Substitutions in a minibinder against ribosomal protein L7ae

The site on 50S ribosomal protein L7ae from Bacillota poses a mixed chemical problem. Leucines on its helices offer a nonpolar surface, but charged side chains and glycine-containing loops lie alongside, so a binder must cover hydrocarbon while accommodating polar groups. The starting design, a 91-residue minibinder, meets this surface with its first and third helices. Every structure and binding outcome described here comes from computation, with no experimental measurement.

Target sequence: MVNKILSLLGLARRAGKTVLGFDSTCAAMEKGRIRLVIMAGDTAVNTRKKMEKNCRRHNVPFYYLANREELGRAIGKKAQVVLGLPTHGLTGLIMKELTAYARAGGVAQRVPCEDDKK

Starting binder sequence: MLKEALEIGKEIAKEFAELYGDEITEEEFDKVMKEAQDIAEDKAKEAIKKKKKKGDDADEEELESILIDILVDVFVKHIMKFLAKKKKKKQ

The predicted pose of the binder on its target:
């Protein structure tokens, strides 16, 4: 459920384990410190393209979840478009919940690109 | 400082367990937390030693954050281990 995933994100924020924003997430990803990226479903197309390319280059999974207002509320902010999550026990659980949610047809998966059509 | 970080870590772990409230009782949660506490404290103490050796100055806020991170990680892992074990017994 989306609410459970959002609650887990709030717990990760309180444990000091969220990187907020596009630039900070990319910088942390360059250092190999990001295990998961979550983007708001209403993220602007240019921002989505840039983040997806960066995530693929570094082999970091990403998911689209909720909207910027819902993501922001989950971590105690007004709005948030991009969240980076480092290696942590809560991150692993968030990934598990996201995978289950995606299989139920709830959200775009970590590999939205179409590159194997023939 | 460790005491304060431990209380915060336990509160976060309790809120985490509440997301799985139908799967763990308060008594089971307390038992899991007791079992995990020694491990969590040992890891936190190791982190304190490393920070003091490495840095000449340990910012209390930074150290507290590091401790909370360690404590939550250990507690969450033990809670999930217990839930996985309980799920097998139900079958």
């Amino acid at each position: 459920m989306v609410n459970k995933i959002l609650s887990l994100l709030g717990l990760a924020r309180r444990a000091g384990k969220t990187v907020l924003g596009f630039d900070s997430t990319c910088a942390a990803m360059e250092k190999g410190r990001i295990r998961l990226v979550i983007m708001a479903g209403d993220t602007a197309v240019n921002t989505r393209k840039k983040m997806e390319k960066n995530c693929r280059r570094h082999n970091v999974p990403f998911y689209y979840l909720a909207n910027r207002e819902e993501l922001g509320r989950a971590i105690g902010k007004k709005a948030q478009v991009v969240l980076g999550l480092p290696t942590h026990g809560l991150t692993g659980l968030i990934m598990k919940e996201l995978t289950a949610y995606a299989r139920a047809g709830g959200v775009a998966q970590r590999v939205p690109c179409e590159d194997d059509k023939k | 400082m460790l005491k304060e970080a431990l209380e915060i870590g336990k509160e976060i772990a309790k809120e985490f367990a509440e997301l799985y409230g139908d799967e763990i009782t308060e008594e089971e949660f307390d038992k899991v937390m007791k079992e995990a506490q020694d491990i969590a404290e040992d890891k936190a103490k190791e982190a304190i030693k490393k920070k003091k050796k490495k840095g000449d100055d340990a910012d209390e806020e930074e150290l507290e954050s590091i401790l909370i991170d360690i404590l939550v990680d250990v507690f969450v892992k033990h809670i999930m281990k217990f839930l996985a074990k309980k799920k097998k017994k139900k079958q």

Each candidate is made from the running best and compared with it. Residues belong to the binder unless assigned to the target.

Candidate 1 carries E15Q/F16V in the first helix. Glu15 touches target Leu11 and forms a salt bridge with target Arg14, while Phe16 rests against target Leu8, Leu11, Leu90 and Leu93. Predicted binding is improved, and this becomes the running best. Gln15 keeps the leucine contact and hydrogen-bonds to the arginine, whereas Val16 only grazes the leucines. Removing the ring may let the helices settle differently, but neither substitution is isolated.

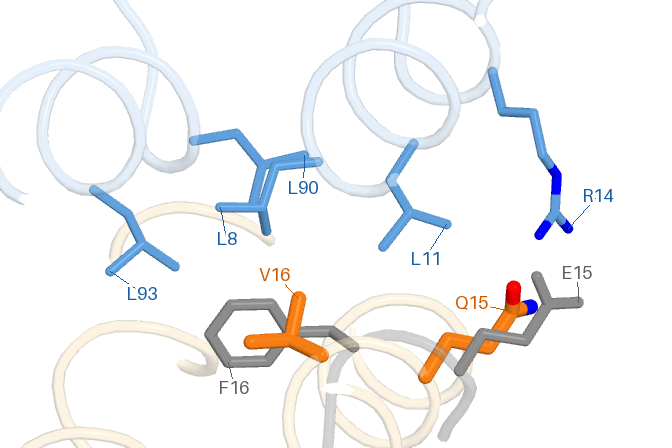
Close-up of E15Q/F16V with old side chains in gray, new ones in orange, and target Leu8, Leu11, Arg14, Leu90 and Leu93 in blue. Here and below, any dashes link polar atoms that lie close in one sampled model; only those that persist from model to model count as bonds in the text.

Candidate 2, Q15W, replaces the glutamine that meets target Leu11 and Arg14. It is expected to reduce affinity. No reliable bound arrangement emerges; the rigid indole may fit this partly polar edge poorly.

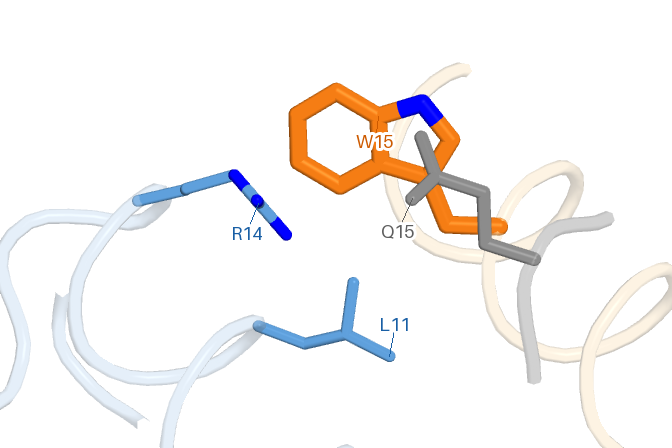
Q15W with target Leu11 and Arg14.

Candidate 3, Q15L/V76Y, alters the same glutamine and a third-helix valine lying against target Leu90. The calculation strongly disfavors the pair. The binder cannot be placed with confidence, and either the lost amide or the added bulk at position 76 could be responsible.

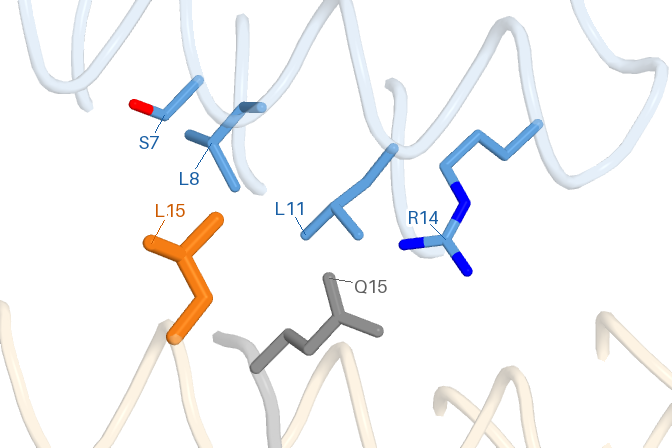
Q15L with target Ser7, Leu8, Leu11 and Arg14.

Candidate 4 combines Q15E/D69K/M80K. Gln15 contacts target Leu11 and Arg14, Asp69 target His88, and Met80 target Leu93. Predicted binding is greatly reduced. The docking is again uncertain, though a lysine at 69 might be repelled by nearby target Lys17.

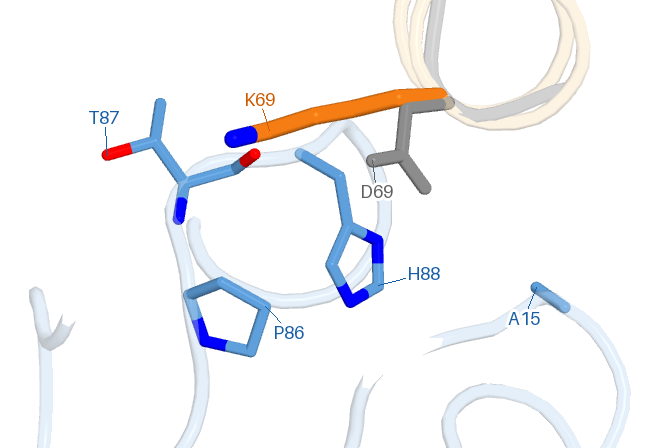
D69K, laid onto the earlier design's pose, with target Ala15, Pro86, Thr87 and His88.

Candidate 5, D73N, neutralizes an aspartate that only brushes target His88 and Gly89. Predicted binding is essentially unchanged, and the running best stands. Asn73 lightly touches the glycine, suggesting that the charge matters little in this arrangement.

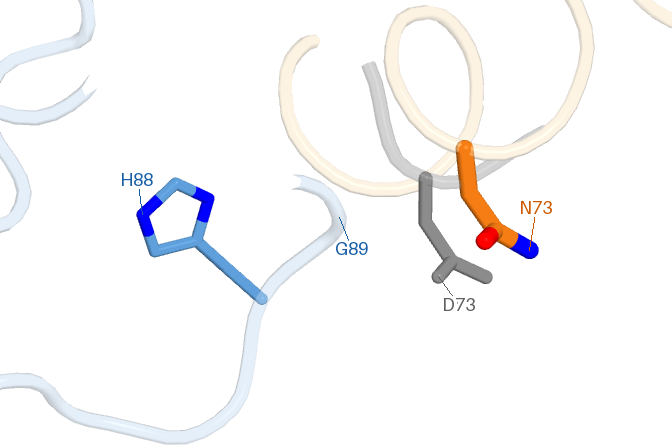
D73N with target His88 and Gly89.

Candidate 6, V72S, changes a third-helix valine in contact with target Leu90. It is expected to enhance affinity and is carried forward. Ser72 hydrogen-bonds to target His88. Asp69 stops leaning on that histidine, but Asp73 gains contact and a backbone hydrogen bond with it, and Val76 reaches target Gly89. A small hydroxyl side chain probably lets the helix sit more snugly along this loop.

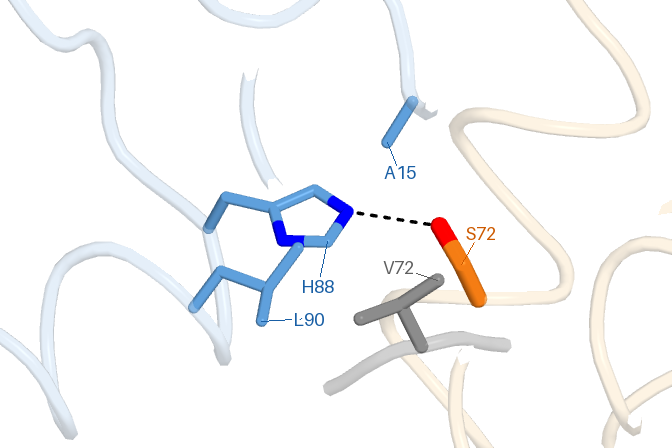
V72S with target Ala15, His88 and Leu90.

Candidate 7, G9A, concerns a first-helix glycine with no persistent target contact. The calculation favors it, so Ala9 joins the running best. The alanine makes no steady contact either, and the gain may reflect its greater helix-forming tendency.

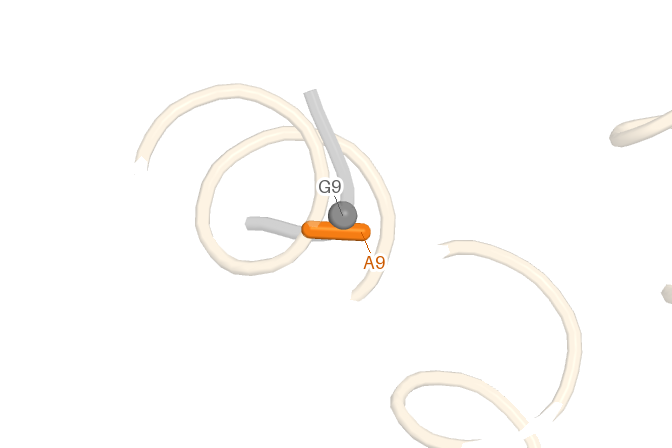
G9A, with no target residue close enough to be drawn.

Candidate 8 introduces Q15R/D69E. Gln15 still meets target Leu11 and Arg14, while Asp69 now has a salt bridge with target Lys17 and a backbone hydrogen bond with target His88. Predicted binding is improved, and both substitutions are kept. Arg15 retains the leucine contact but brings like charge near target Arg14, and Glu69 keeps only the backbone bond. These contacts do not explain the gain.

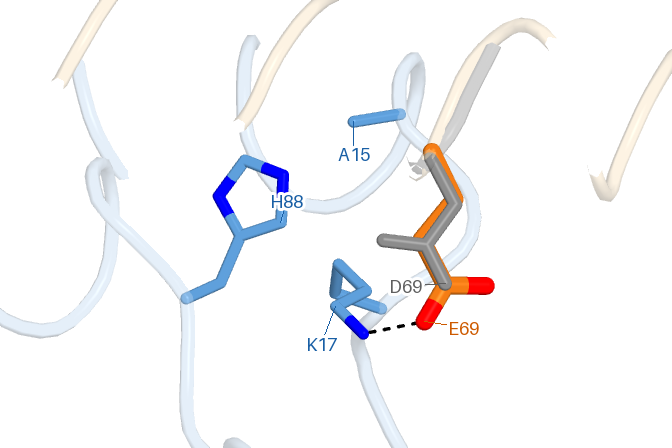
D69E with target Ala15, Lys17 and His88.

Candidate 9 is E69D/V76I. Glu69 has its backbone bond with target His88, and Val76 lies against target Gly89, Leu90 and Leu93. A large loss of affinity is predicted. Asp69 preserves the bond, but Ile76 reaches only Leu90 of those target residues. Asp73 loses its backbone bond with the histidine, and Lys77 and Met80 leave the glycine. The extra methylene at 76 may push the helix off the loop, although it is not tested alone.

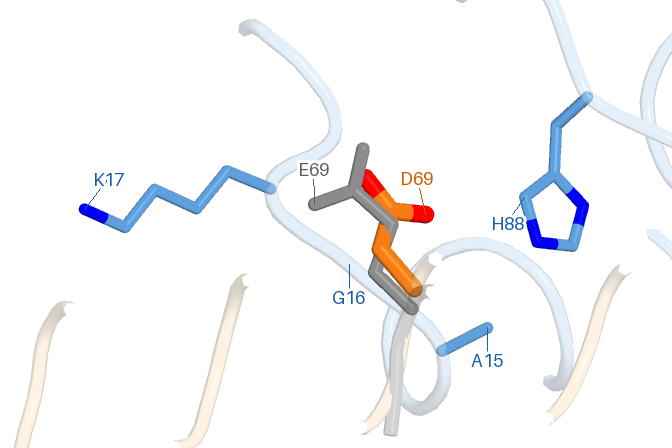
E69D with target Ala15, Gly16, Lys17 and His88.

Candidate 10, D73S, shortens an aspartate that now touches target His88 and hydrogen-bonds with both it and the backbone of target Gly89. Predicted binding is reduced. Ser73 keeps these interactions, and only the contact of Met80 with the glycine disappears, so the cause is unclear.

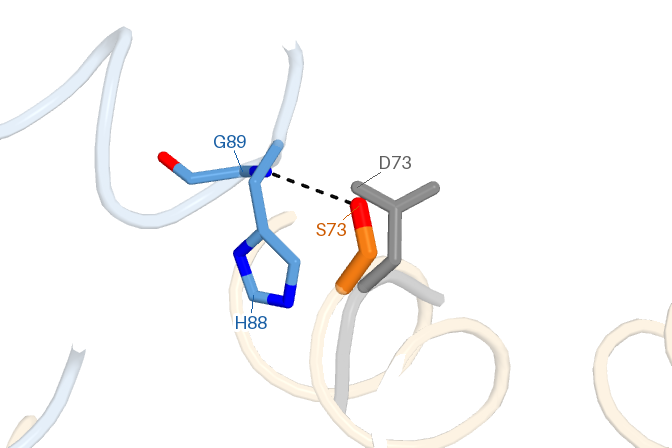
D73S with target His88 and Gly89.

Candidate 11, E11Q/D73L, changes the same aspartate together with first-helix Glu11, which forms a salt bridge with target Arg14. It is strongly disfavored by the calculation. Gln11 hardly reaches the arginine, Leu73 merely skims target Gly89, and Glu69 and Ser72 lose their hydrogen bonds with target His88. Polar anchoring appears to weaken on both helices at once.

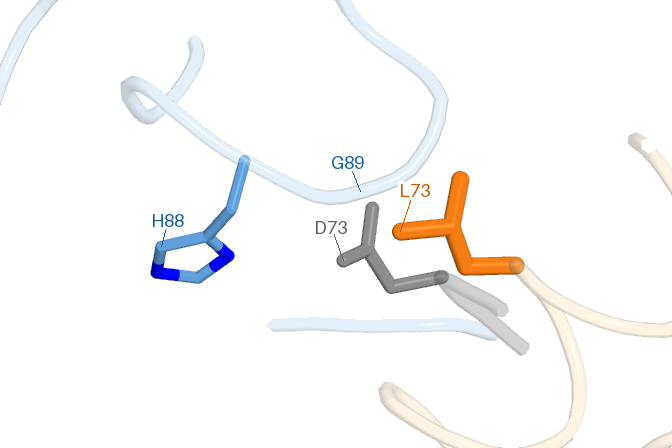
D73L with target His88 and Gly89.

Candidate 12, L19V, trims a first-helix leucine resting on target Ser7 and Leu8. This is expected to reduce affinity sharply. Val19 touches target Lys4 and Leu8 but not the serine, and Met80 loses target Gly89. The shorter, beta-branched side chain may cover this patch less well and shift the binder.

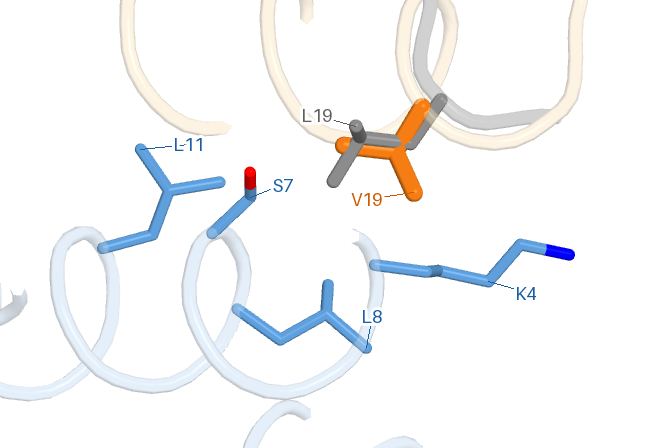
L19V with target Lys4, Ser7, Leu8 and Leu11.

Candidate 13 carries I12L/E69D/V76I. Ile12 contacts target Arg14 and Ala15, Glu69 target His88, and Val76 target Gly89, Leu90 and Leu93. Predicted binding falls steeply. Leu12 turns to target Leu11, Ala15 and Leu90, and Asp69 gains a salt bridge with target Lys17. However, Glu11 loses its salt bridge and Ile76 misses target Leu93. The E69D/V76I pair, shared with candidate 9, may account for the decline.

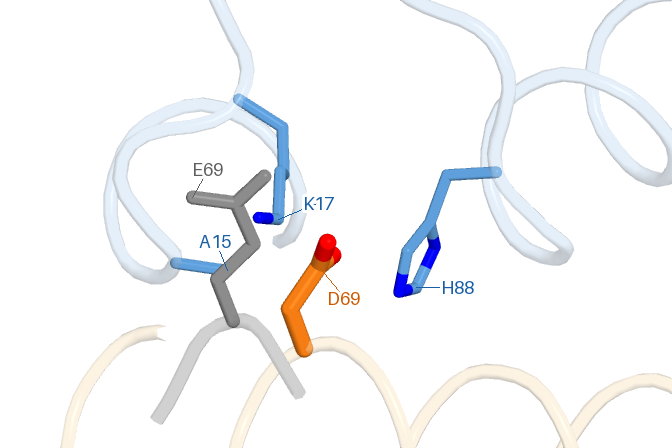
E69D with target Ala15, Lys17 and His88.

Candidate 14, L19I/S72F, replaces the leucine on target Ser7 and Leu8 and the serine bonded to target His88. The calculation disfavors it by a wide margin. Ile19 moves to target Lys4 and Ser7, Phe72 meets target Ala15, and positions 69, 72 and 73 all lose their hydrogen bonds with the histidine. The ring plausibly displaces the loop, and beta-branching at 19 may add to the cost.

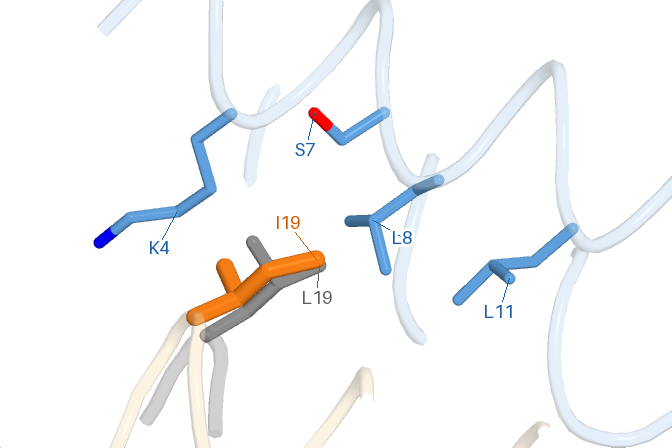
L19I with target Lys4, Ser7, Leu8 and Leu11.

Candidate 15 is Y20F/E69K/S72E. First-helix Tyr20 touches target Lys4, Leu93 and Glu97 and hydrogen-bonds to the glutamate, while Glu69 and Ser72 bond with target His88. Expected affinity is much lower. No dependable complex is obtained. Losing either hydroxyl, or placing lysine near target Lys17, could contribute.

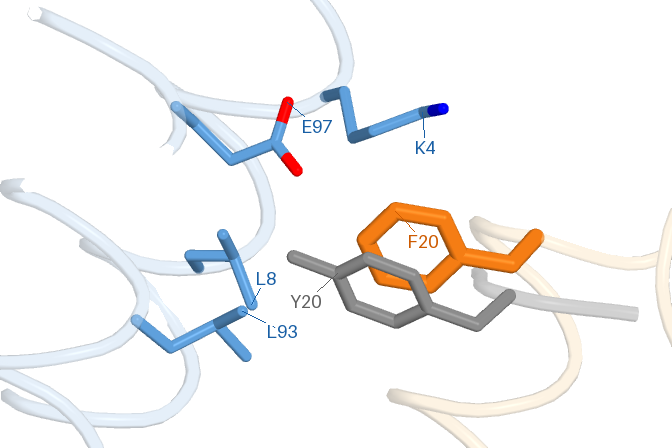
Y20F with target Lys4, Leu8, Leu93 and Glu97.

Candidate 16 combines R15Q/E69Y/M80R. Arg15 touches target Leu11 near target Arg14, Glu69 has its backbone bond with target His88, and Met80 lies on target Gly89, Gly92 and Leu93. Predicted binding is improved, making this the running best. Tyr69 keeps that bond, spreads across target Gly16, Lys17, Pro86 and His88, and hydrogen-bonds to the backbone of target Thr87. Gln15 and Arg80 preserve their predecessors' packing. Broader loop coverage and relief of arginine repulsion are both plausible causes, but they are not separated.

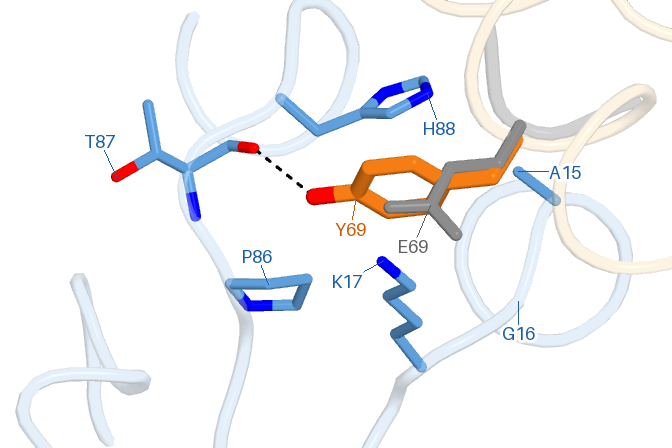
E69Y with target Ala15, Gly16, Lys17, Pro86, Thr87 and His88.

Candidate 16 is the best design overall. It differs from the start by G9A/E15Q/F16V/D69Y/V72S/M80R, has a confidently modelled interface, and is predicted to bind far better.

Final binder sequence: MLKEALEIAKEIAKQVAELYGDEITEEEFDKVMKEAQDIAEDKAKEAIKKKKKKGDDADEEELESILIYILSDVFVKHIRKFLAKKKKKKQ

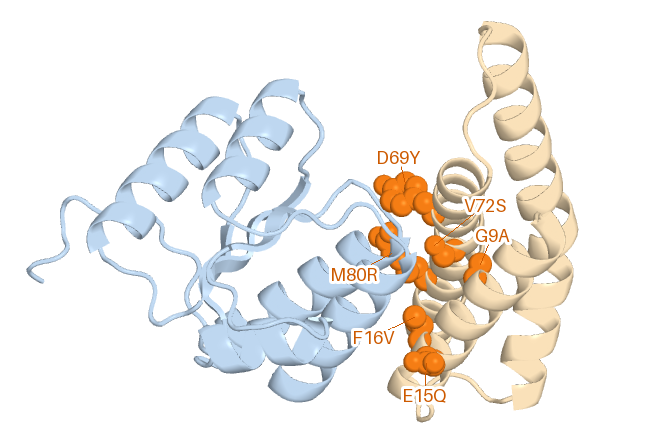
The final complex, with the target in pale blue, the binder in pale orange, and side chains that differ from the start as orange spheres.

The predictions favor a third helix fitted closely to the target loop from Pro86 to Gly89. Small, polar Ser72 and Asp73 supply hydrogen bonds, compact Val76 meets target Leu90 and Leu93, and Arg80 lies along target Gly92 and Leu93. Position 69 accommodates a tyrosine that covers both loops. On the first helix, the favored design has Glu11 paired with target Arg14, Ile12 against target Ala15, a flexible polar residue at 15, Leu19 over target Ser7 and Leu8, and Tyr20 bonded to target Glu97. It also has alanine at 9 and valine at 16.

The calculations argue against tryptophan at 15, valine at 19 and serine at 73. With less certainty, because these appear only in combinations, they also discourage larger residues at 72 and 76, leucine at 73 and lysine at 69.